# Designing a minibinder against dynein light chain

The binder covers a surface of dynein light chain made mostly of beta strands. This 91-residue minibinder lays two strands of its own along one of the target's, with a helix nearby.

Target sequence: MGENKAEIKDTDMTDEMQKQAVQCALQALEQHSPECNVAANIKREFDRRYSPTWHCVVGRNFSSCVTHETNHFIFAYLGHVALLLFKSS

Starting binder: SKKRKKRRFFSTDDLSEEEIEKIRKKVLEELGVDDEDVDINIMLSGDDNRIFVRLHYNDGSVSRYVATYKKDDDDDKVVFRLKFKKLKKKR

All structures and outcomes here are model predictions, and experiments might show different effects on binding. Every change is made in the binder and judged against the current lead, initially the starting binder.

## 1. Arg8Lys and His56Tyr

Arg8, in the first strand, forms salt bridges with target Asp10 and Asp12 and lies against His68 and Phe73. His56, in the third, hydrogen-bonds to the backbone of target Ser89. What do lysine and tyrosine do here?

Result: The design ranks about the same, and the lead stays. Lys8 keeps the Asp10 bridge but loses Asp12, while Tyr56 bonds to target His55 instead. Neither lost contact seems essential.

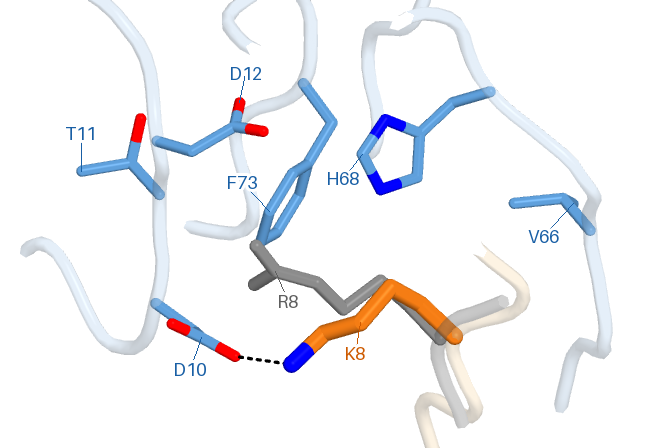
Arg8Lys near target Asp10, Asp12, His68 and Phe73, with the old side chain gray, the new one orange and target residues blue. Dashes in these pictures mark polar contacts in a single prediction; the text counts only contacts that most of the models share.

## 2. Lys5Ser and Asp47Ser

First-strand Lys5 rests against target Thr67, and loop residue Asp47 hydrogen-bonds to target Asn61. What if both become serine?

Result: Predicted binding is essentially unchanged, so neither is kept. Both serines only graze the target, but binder Asp13 now bonds to Asn61, perhaps compensating.

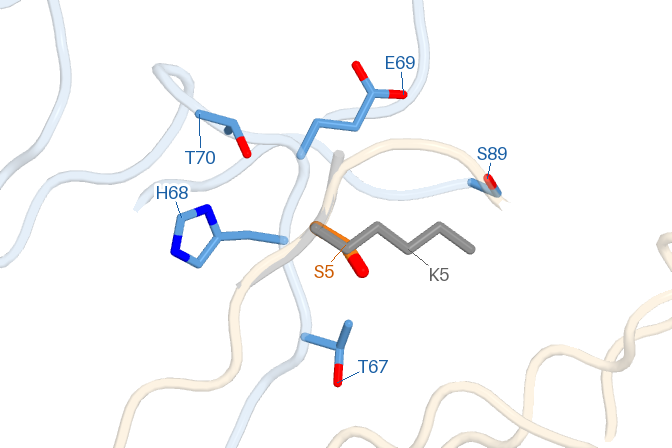
Lys5Ser beside target Thr67, His68, Glu69 and Thr70.

## 3. Asp13Glu and Asn41Gly

Loop residue Asp13 skims target Asn61. Asn41, in the second strand, touches target Val66 and Phe86 and bonds to the Thr67 backbone. How does lengthening one and removing the other's side chain fare?

Result: The ranking hardly moves, and the lead stands. Gly41 gives up those contacts, while the longer Glu13 bonds to Asn61. The gain may offset the loss.

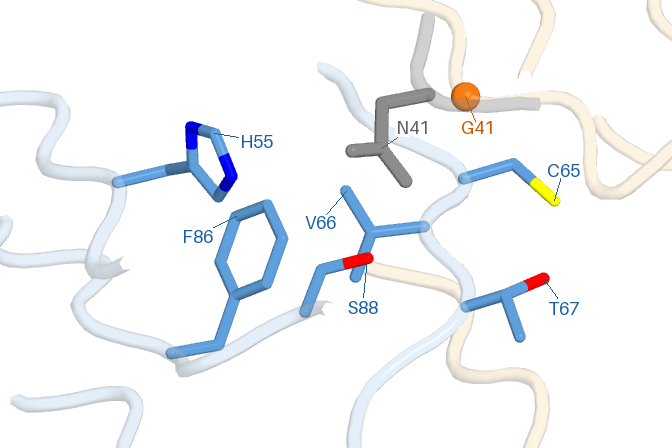
Asn41Gly near target Val66, Thr67 and Phe86.

## 4. Arg24Lys and Ile42Val

Arg24 reaches from the helix to target Cys65. The backbone of second-strand Ile42 bonds to target Ser64 and Cys65. What follows from two conservative changes?

Result: This design is predicted to bind far worse and is dropped. It cannot be placed reliably on the target. Shorter side chains might loosen the packing between helix and strand, but either change could be responsible.

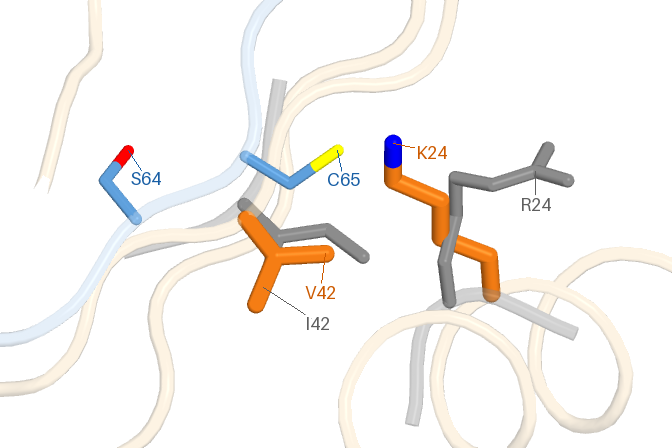
Ile42Val and Arg24Lys, laid onto the earlier design's pose, with target Ser64 and Cys65.

## 5. Lys6Arg and Asn41Ile

Lys6 pairs its backbone with target His68, and Asn41 bonds to the backbone of target Thr67. How do arginine and isoleucine compare?

Result: The pair is predicted to bind more weakly and is set aside. Arg6 preserves the old contacts. Ile41, whose side chain cannot hydrogen-bond, instead touches and pairs with target Cys65, and binder Ile42 loses its bond to Ser64. Since glycine was tolerated, the branched side chain may be disturbing the strand.

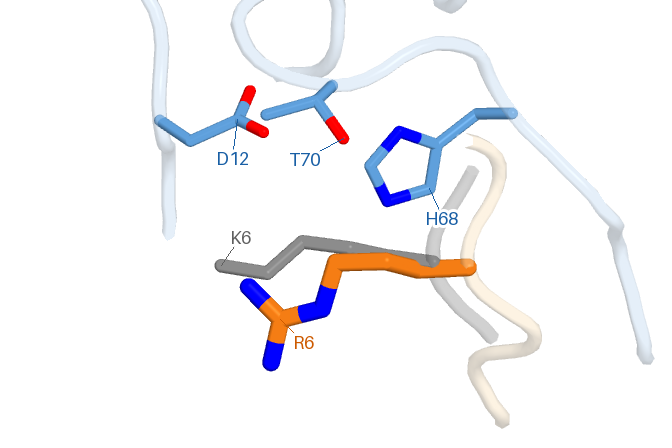
Lys6Arg with target Asp12, His68 and Thr70.

## 6. Ser11Arg and Arg24Gly

Ser11, in the first strand, hydrogen-bonds to target Ser63, and Arg24 touches target Cys65. What happens when the first grows and the second shrinks?

Result: The design ranks far worse, with no dependable binding arrangement, and the lead stays. Arginine may crowd Ser63, or glycine may destabilize the helix. Both designs that replace Arg24 fare badly, though neither isolates it.

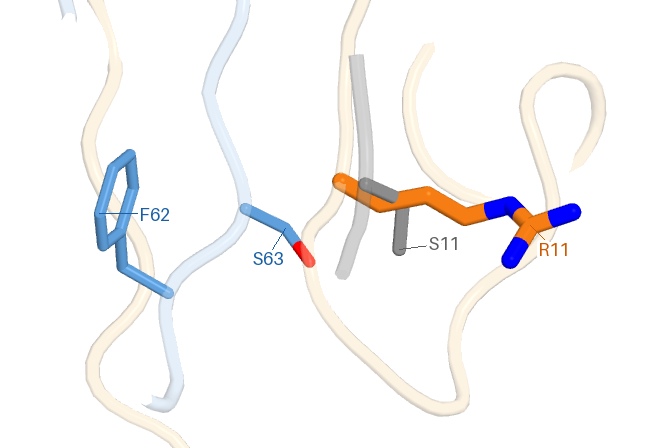
Ser11Arg beside target Phe62 and Ser63.

## 7. Arg8Asn and Leu44Arg

Arg8 bridges to target Asp10 and Asp12, while second-strand Leu44 lies against target Ser63 and pairs with its backbone. What if the arginine is removed from one site and introduced at the other?

Result: Much weaker binding is predicted, and the design is discarded. Its position on the target is uncertain, leaving no contacts to interpret. A long, charged side chain may fit poorly at 44, though Asn8 could also contribute.

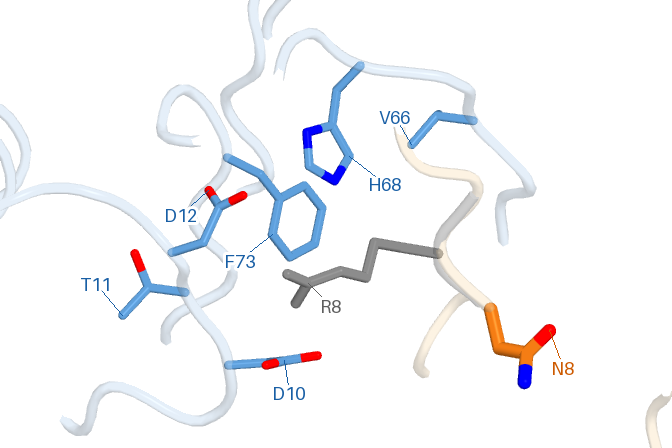
Arg8Asn near target Asp10, Asp12, His68 and Phe73.

## 8. Leu15Phe and Arg54Met

Loop residue Leu15 brushes target Ser63, and third-strand Arg54 leans on target His55. Do phenylalanine and methionine make a difference?

Result: The design ranks level with the current lead and is not adopted. Phe15 remains peripheral and Met54 still touches His55, suggesting that this contact needs no charge.

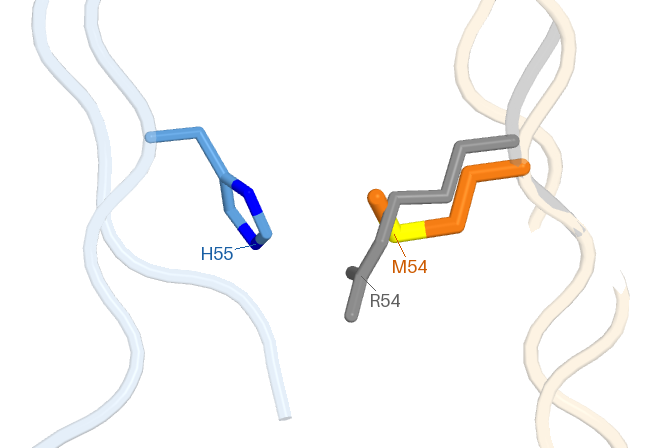
Arg54Met beside target His55.

## 9. Arg8Ser and Met43Leu

Besides its salt bridges, Arg8 touches target His68 and Phe73 and pairs with the Val66 backbone. Second-strand Met43 sits against target Val57 and Phe62. How do serine and leucine fare?

Result: This design is predicted to bind far better and becomes the current lead. Ser8 gives up the salt bridges, keeps the Val66 pairing and Phe73 contact, and hydrogen-bonds to His68. Leu43 meets the same hydrophobic partners as methionine. A compact polar group and a less flexible hydrophobic one may fit more snugly, but their contributions cannot be separated.

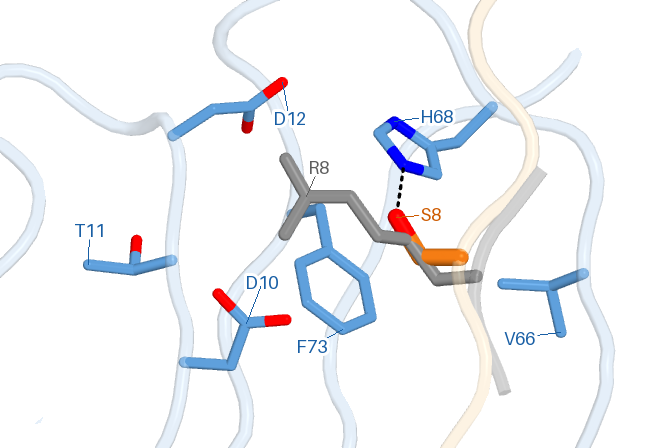
Arg8Ser near target Asp10, Asp12, Val66, His68 and Phe73.

## 10. Asp39Asn and Leu43Glu

In the second strand, Asp39 touches target Thr67, and Leu43 contacts target Val57 and Phe62. What comes of moving the negative charge from 39 to 43?

Result: The ranking is far worse, and the lead is unchanged. No trustworthy complex emerges. The likelier cause is Glu43, since burying a charge against hydrophobic residues is costly, although Asn39 is not tested alone.

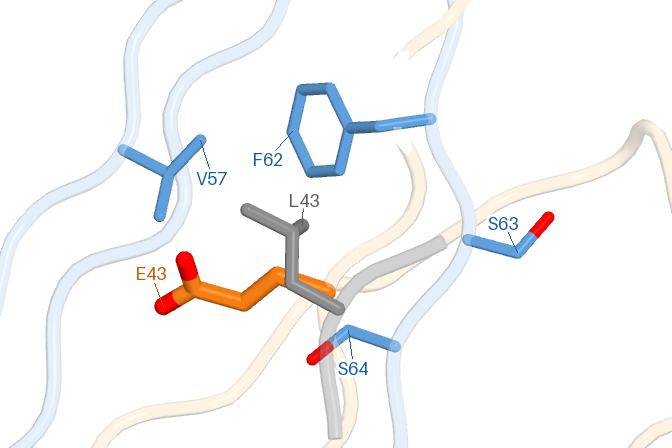
Leu43Glu, laid onto the earlier design's pose, with target Val57 and Phe62.

## 11. Phe10Val and His56Arg

In the current lead, first-strand Phe10 touches target Phe75 and Tyr77 and pairs with the Ser64 backbone. His56 only grazes target His55, Ser88 and Ser89. What do valine and arginine bring?

Result: Predicted to bind more tightly, this design takes over as the lead. Val10 keeps the pairing and nestles among Ser64, Phe73, Phe75 and Leu84, while Arg56 bonds to the Ser89 backbone. Valine's strand-friendly shape and arginine's reach could both help.

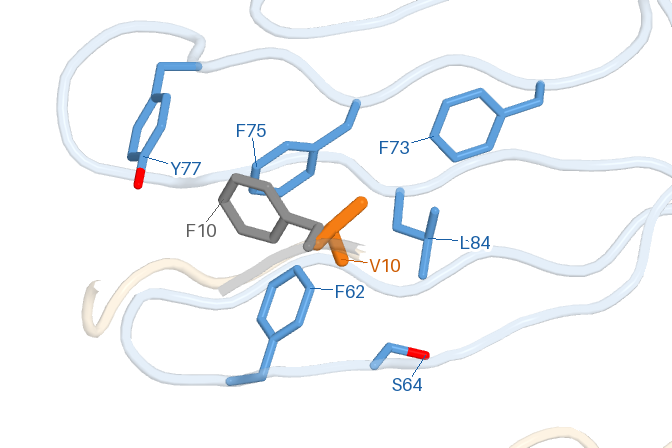
Phe10Val among target Ser64, Phe73, Phe75, Tyr77 and Leu84.

## 12. Lys6Tyr and Val10Tyr

Lys6 lies along target His68, and Val10 occupies the patch around target Phe73, Phe75 and Leu84. What is the effect of tyrosine at both?

Result: The design is predicted to bind far more weakly and is not kept. Yet Tyr6 adds contact with target Thr70, and Tyr10 retains the hydrophobic partners while bonding to target Asp10. The contacts do not explain the drop; strain from the bulky rings is one possibility.

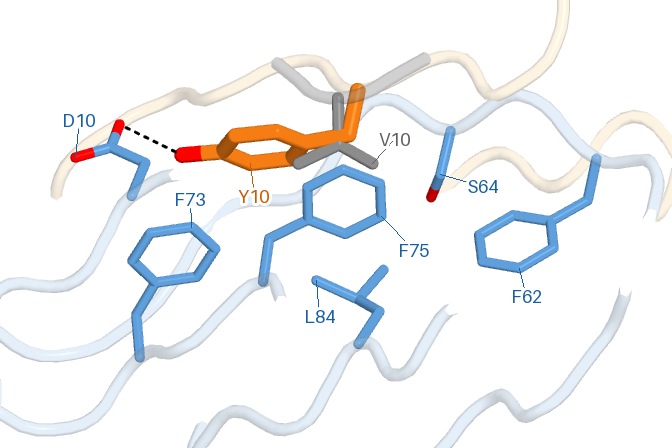
Val10Tyr near target Asp10, Phe73, Phe75 and Leu84.

## 13. Asn41Asp and Asp76Gly

Asn41 touches target Val66 and Phe86 and bonds to the Thr67 backbone. Asp76, in the fifth strand, has no lasting target contact. What do aspartate and glycine do?

Result: The pair ranks far worse, without a reliable placement, so the lead holds. A charge near Phe86 could be unfavorable, or glycine could weaken the binder's own strand.

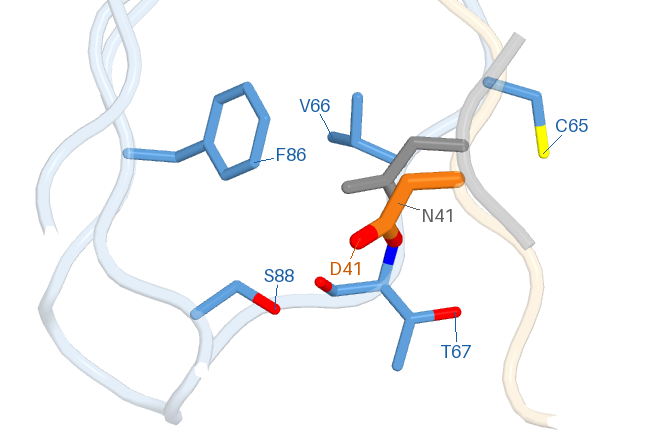
Asn41Asp, laid onto the earlier design's pose, with target Val66, Thr67 and Phe86.

## 14. Asn41Asp and Lys70Thr

Asn41 again starts against target Val66, Thr67 and Phe86, while fourth-strand Lys70 makes no consistent target contact. How does this combination fare?

Result: Far worse binding is predicted, and both changes are dropped. Asp41 keeps Val66 and Thr67 but loses Phe86, and the binder's Thr70 stays clear of the target. Backbone bonding to target Thr70 passes from binder Arg4 to Lys3, a slip that may contribute.

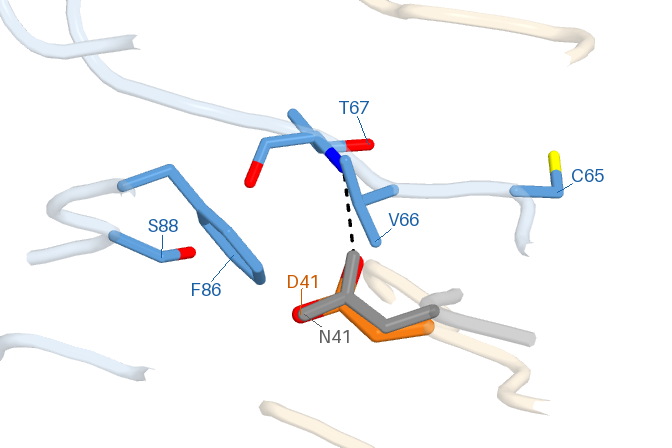
Asn41Asp beside target Cys65, Val66, Thr67 and Phe86.

## 15. Arg4Asn and Asn41Asp

Loop residue Arg4 bonds through its backbone to target Thr70, and Asn41 contacts target Val66, Thr67 and Phe86. What if asparagine at 4 accompanies aspartate at 41?

Result: Predicted binding is about equal, and the lead remains. Both new residues keep the old contacts, and binder Ile40 and Arg56 gain bonds to target Thr67 and Ser88, respectively. Asp41 can thus be accommodated, so its earlier poor outcomes probably depend on the accompanying changes.

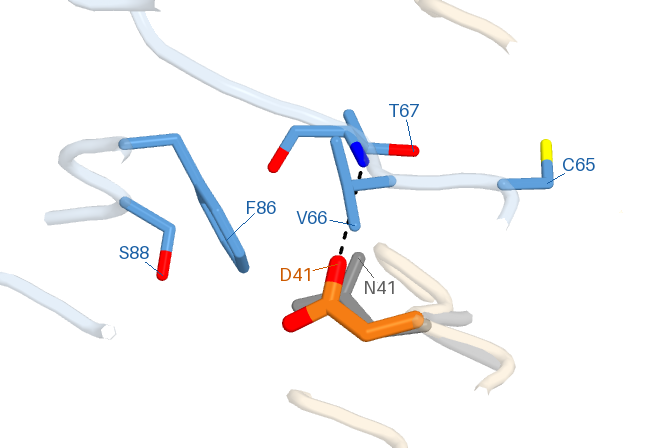
Asn41Asp with target Val66, Thr67, Phe86 and Ser88.

## 16. Leu44Phe and Asp47Pro

Leu44 pairs with and rests against target Ser63, while Asp47 now only skims target Asn61. What follows from an aromatic ring and a rigid proline?

Result: The design ranks far worse and is not adopted. The binder shifts: Phe44 loses Ser63 and merely brushes target Tyr77, Pro47 has no stable contact, and binder Asp39 leaves target Thr67. Added bulk or a constrained loop may disrupt the strand pairing.

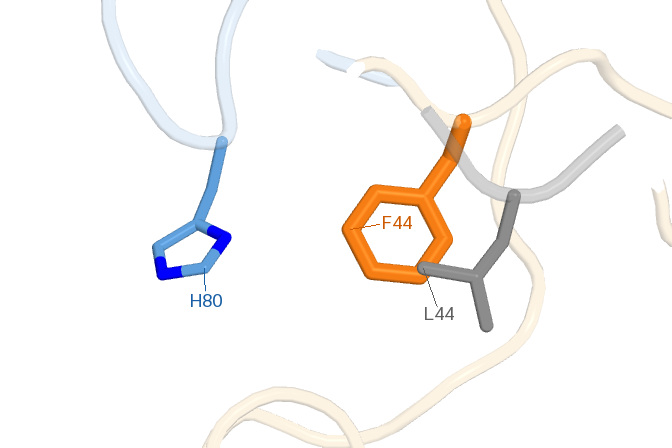
Leu44Phe near target His80, with the old binder laid onto the new pose.

## What does this target want from a binder?

Design 11 is the best overall, carrying Arg8Ser, Phe10Val, Met43Leu and His56Arg. It is predicted to bind far better than the starting binder, with a confidently modelled interface.

Final binder: SKKRKKRSFVSTDDLSEEEIEKIRKKVLEELGVDDEDVDINILLSGDDNRIFVRLRYNDGSVSRYVATYKKDDDDDKVVFRLKFKKLKKKR

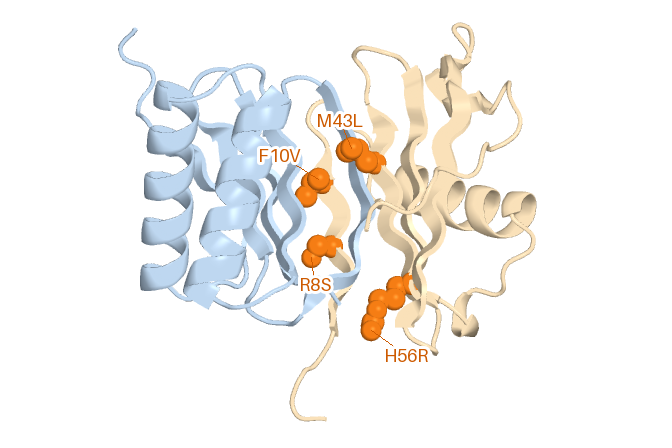
The whole final complex, with the target pale blue, the binder pale orange and side chains that differ from the start as orange spheres.

The predictions favor backbone pairing along the target's stretch from Asn61 to Thr70, carried by binder positions 4, 6, 8, 10 and 12 in and around one strand, and 42, 44 and 46 along the other.

With the caution that changes came in pairs, they favor a small polar residue at binder position 8 beside target His68, a compact hydrophobic one at 10 against Phe73, Phe75 and Leu84, and leucine at 43 against Val57 and Phe62. Arginine at 56 reaches target Ser89, and asparagine at 41 suits the Thr67 backbone. Salt bridges to target Asp10 and Asp12 appear dispensable.

The predictions argue for retaining binder Ser11, Arg24, Ile42 and Leu44, and for avoiding a negative charge at 43, isoleucine at 41, tyrosines together at 6 and 10, and larger side chains at 44.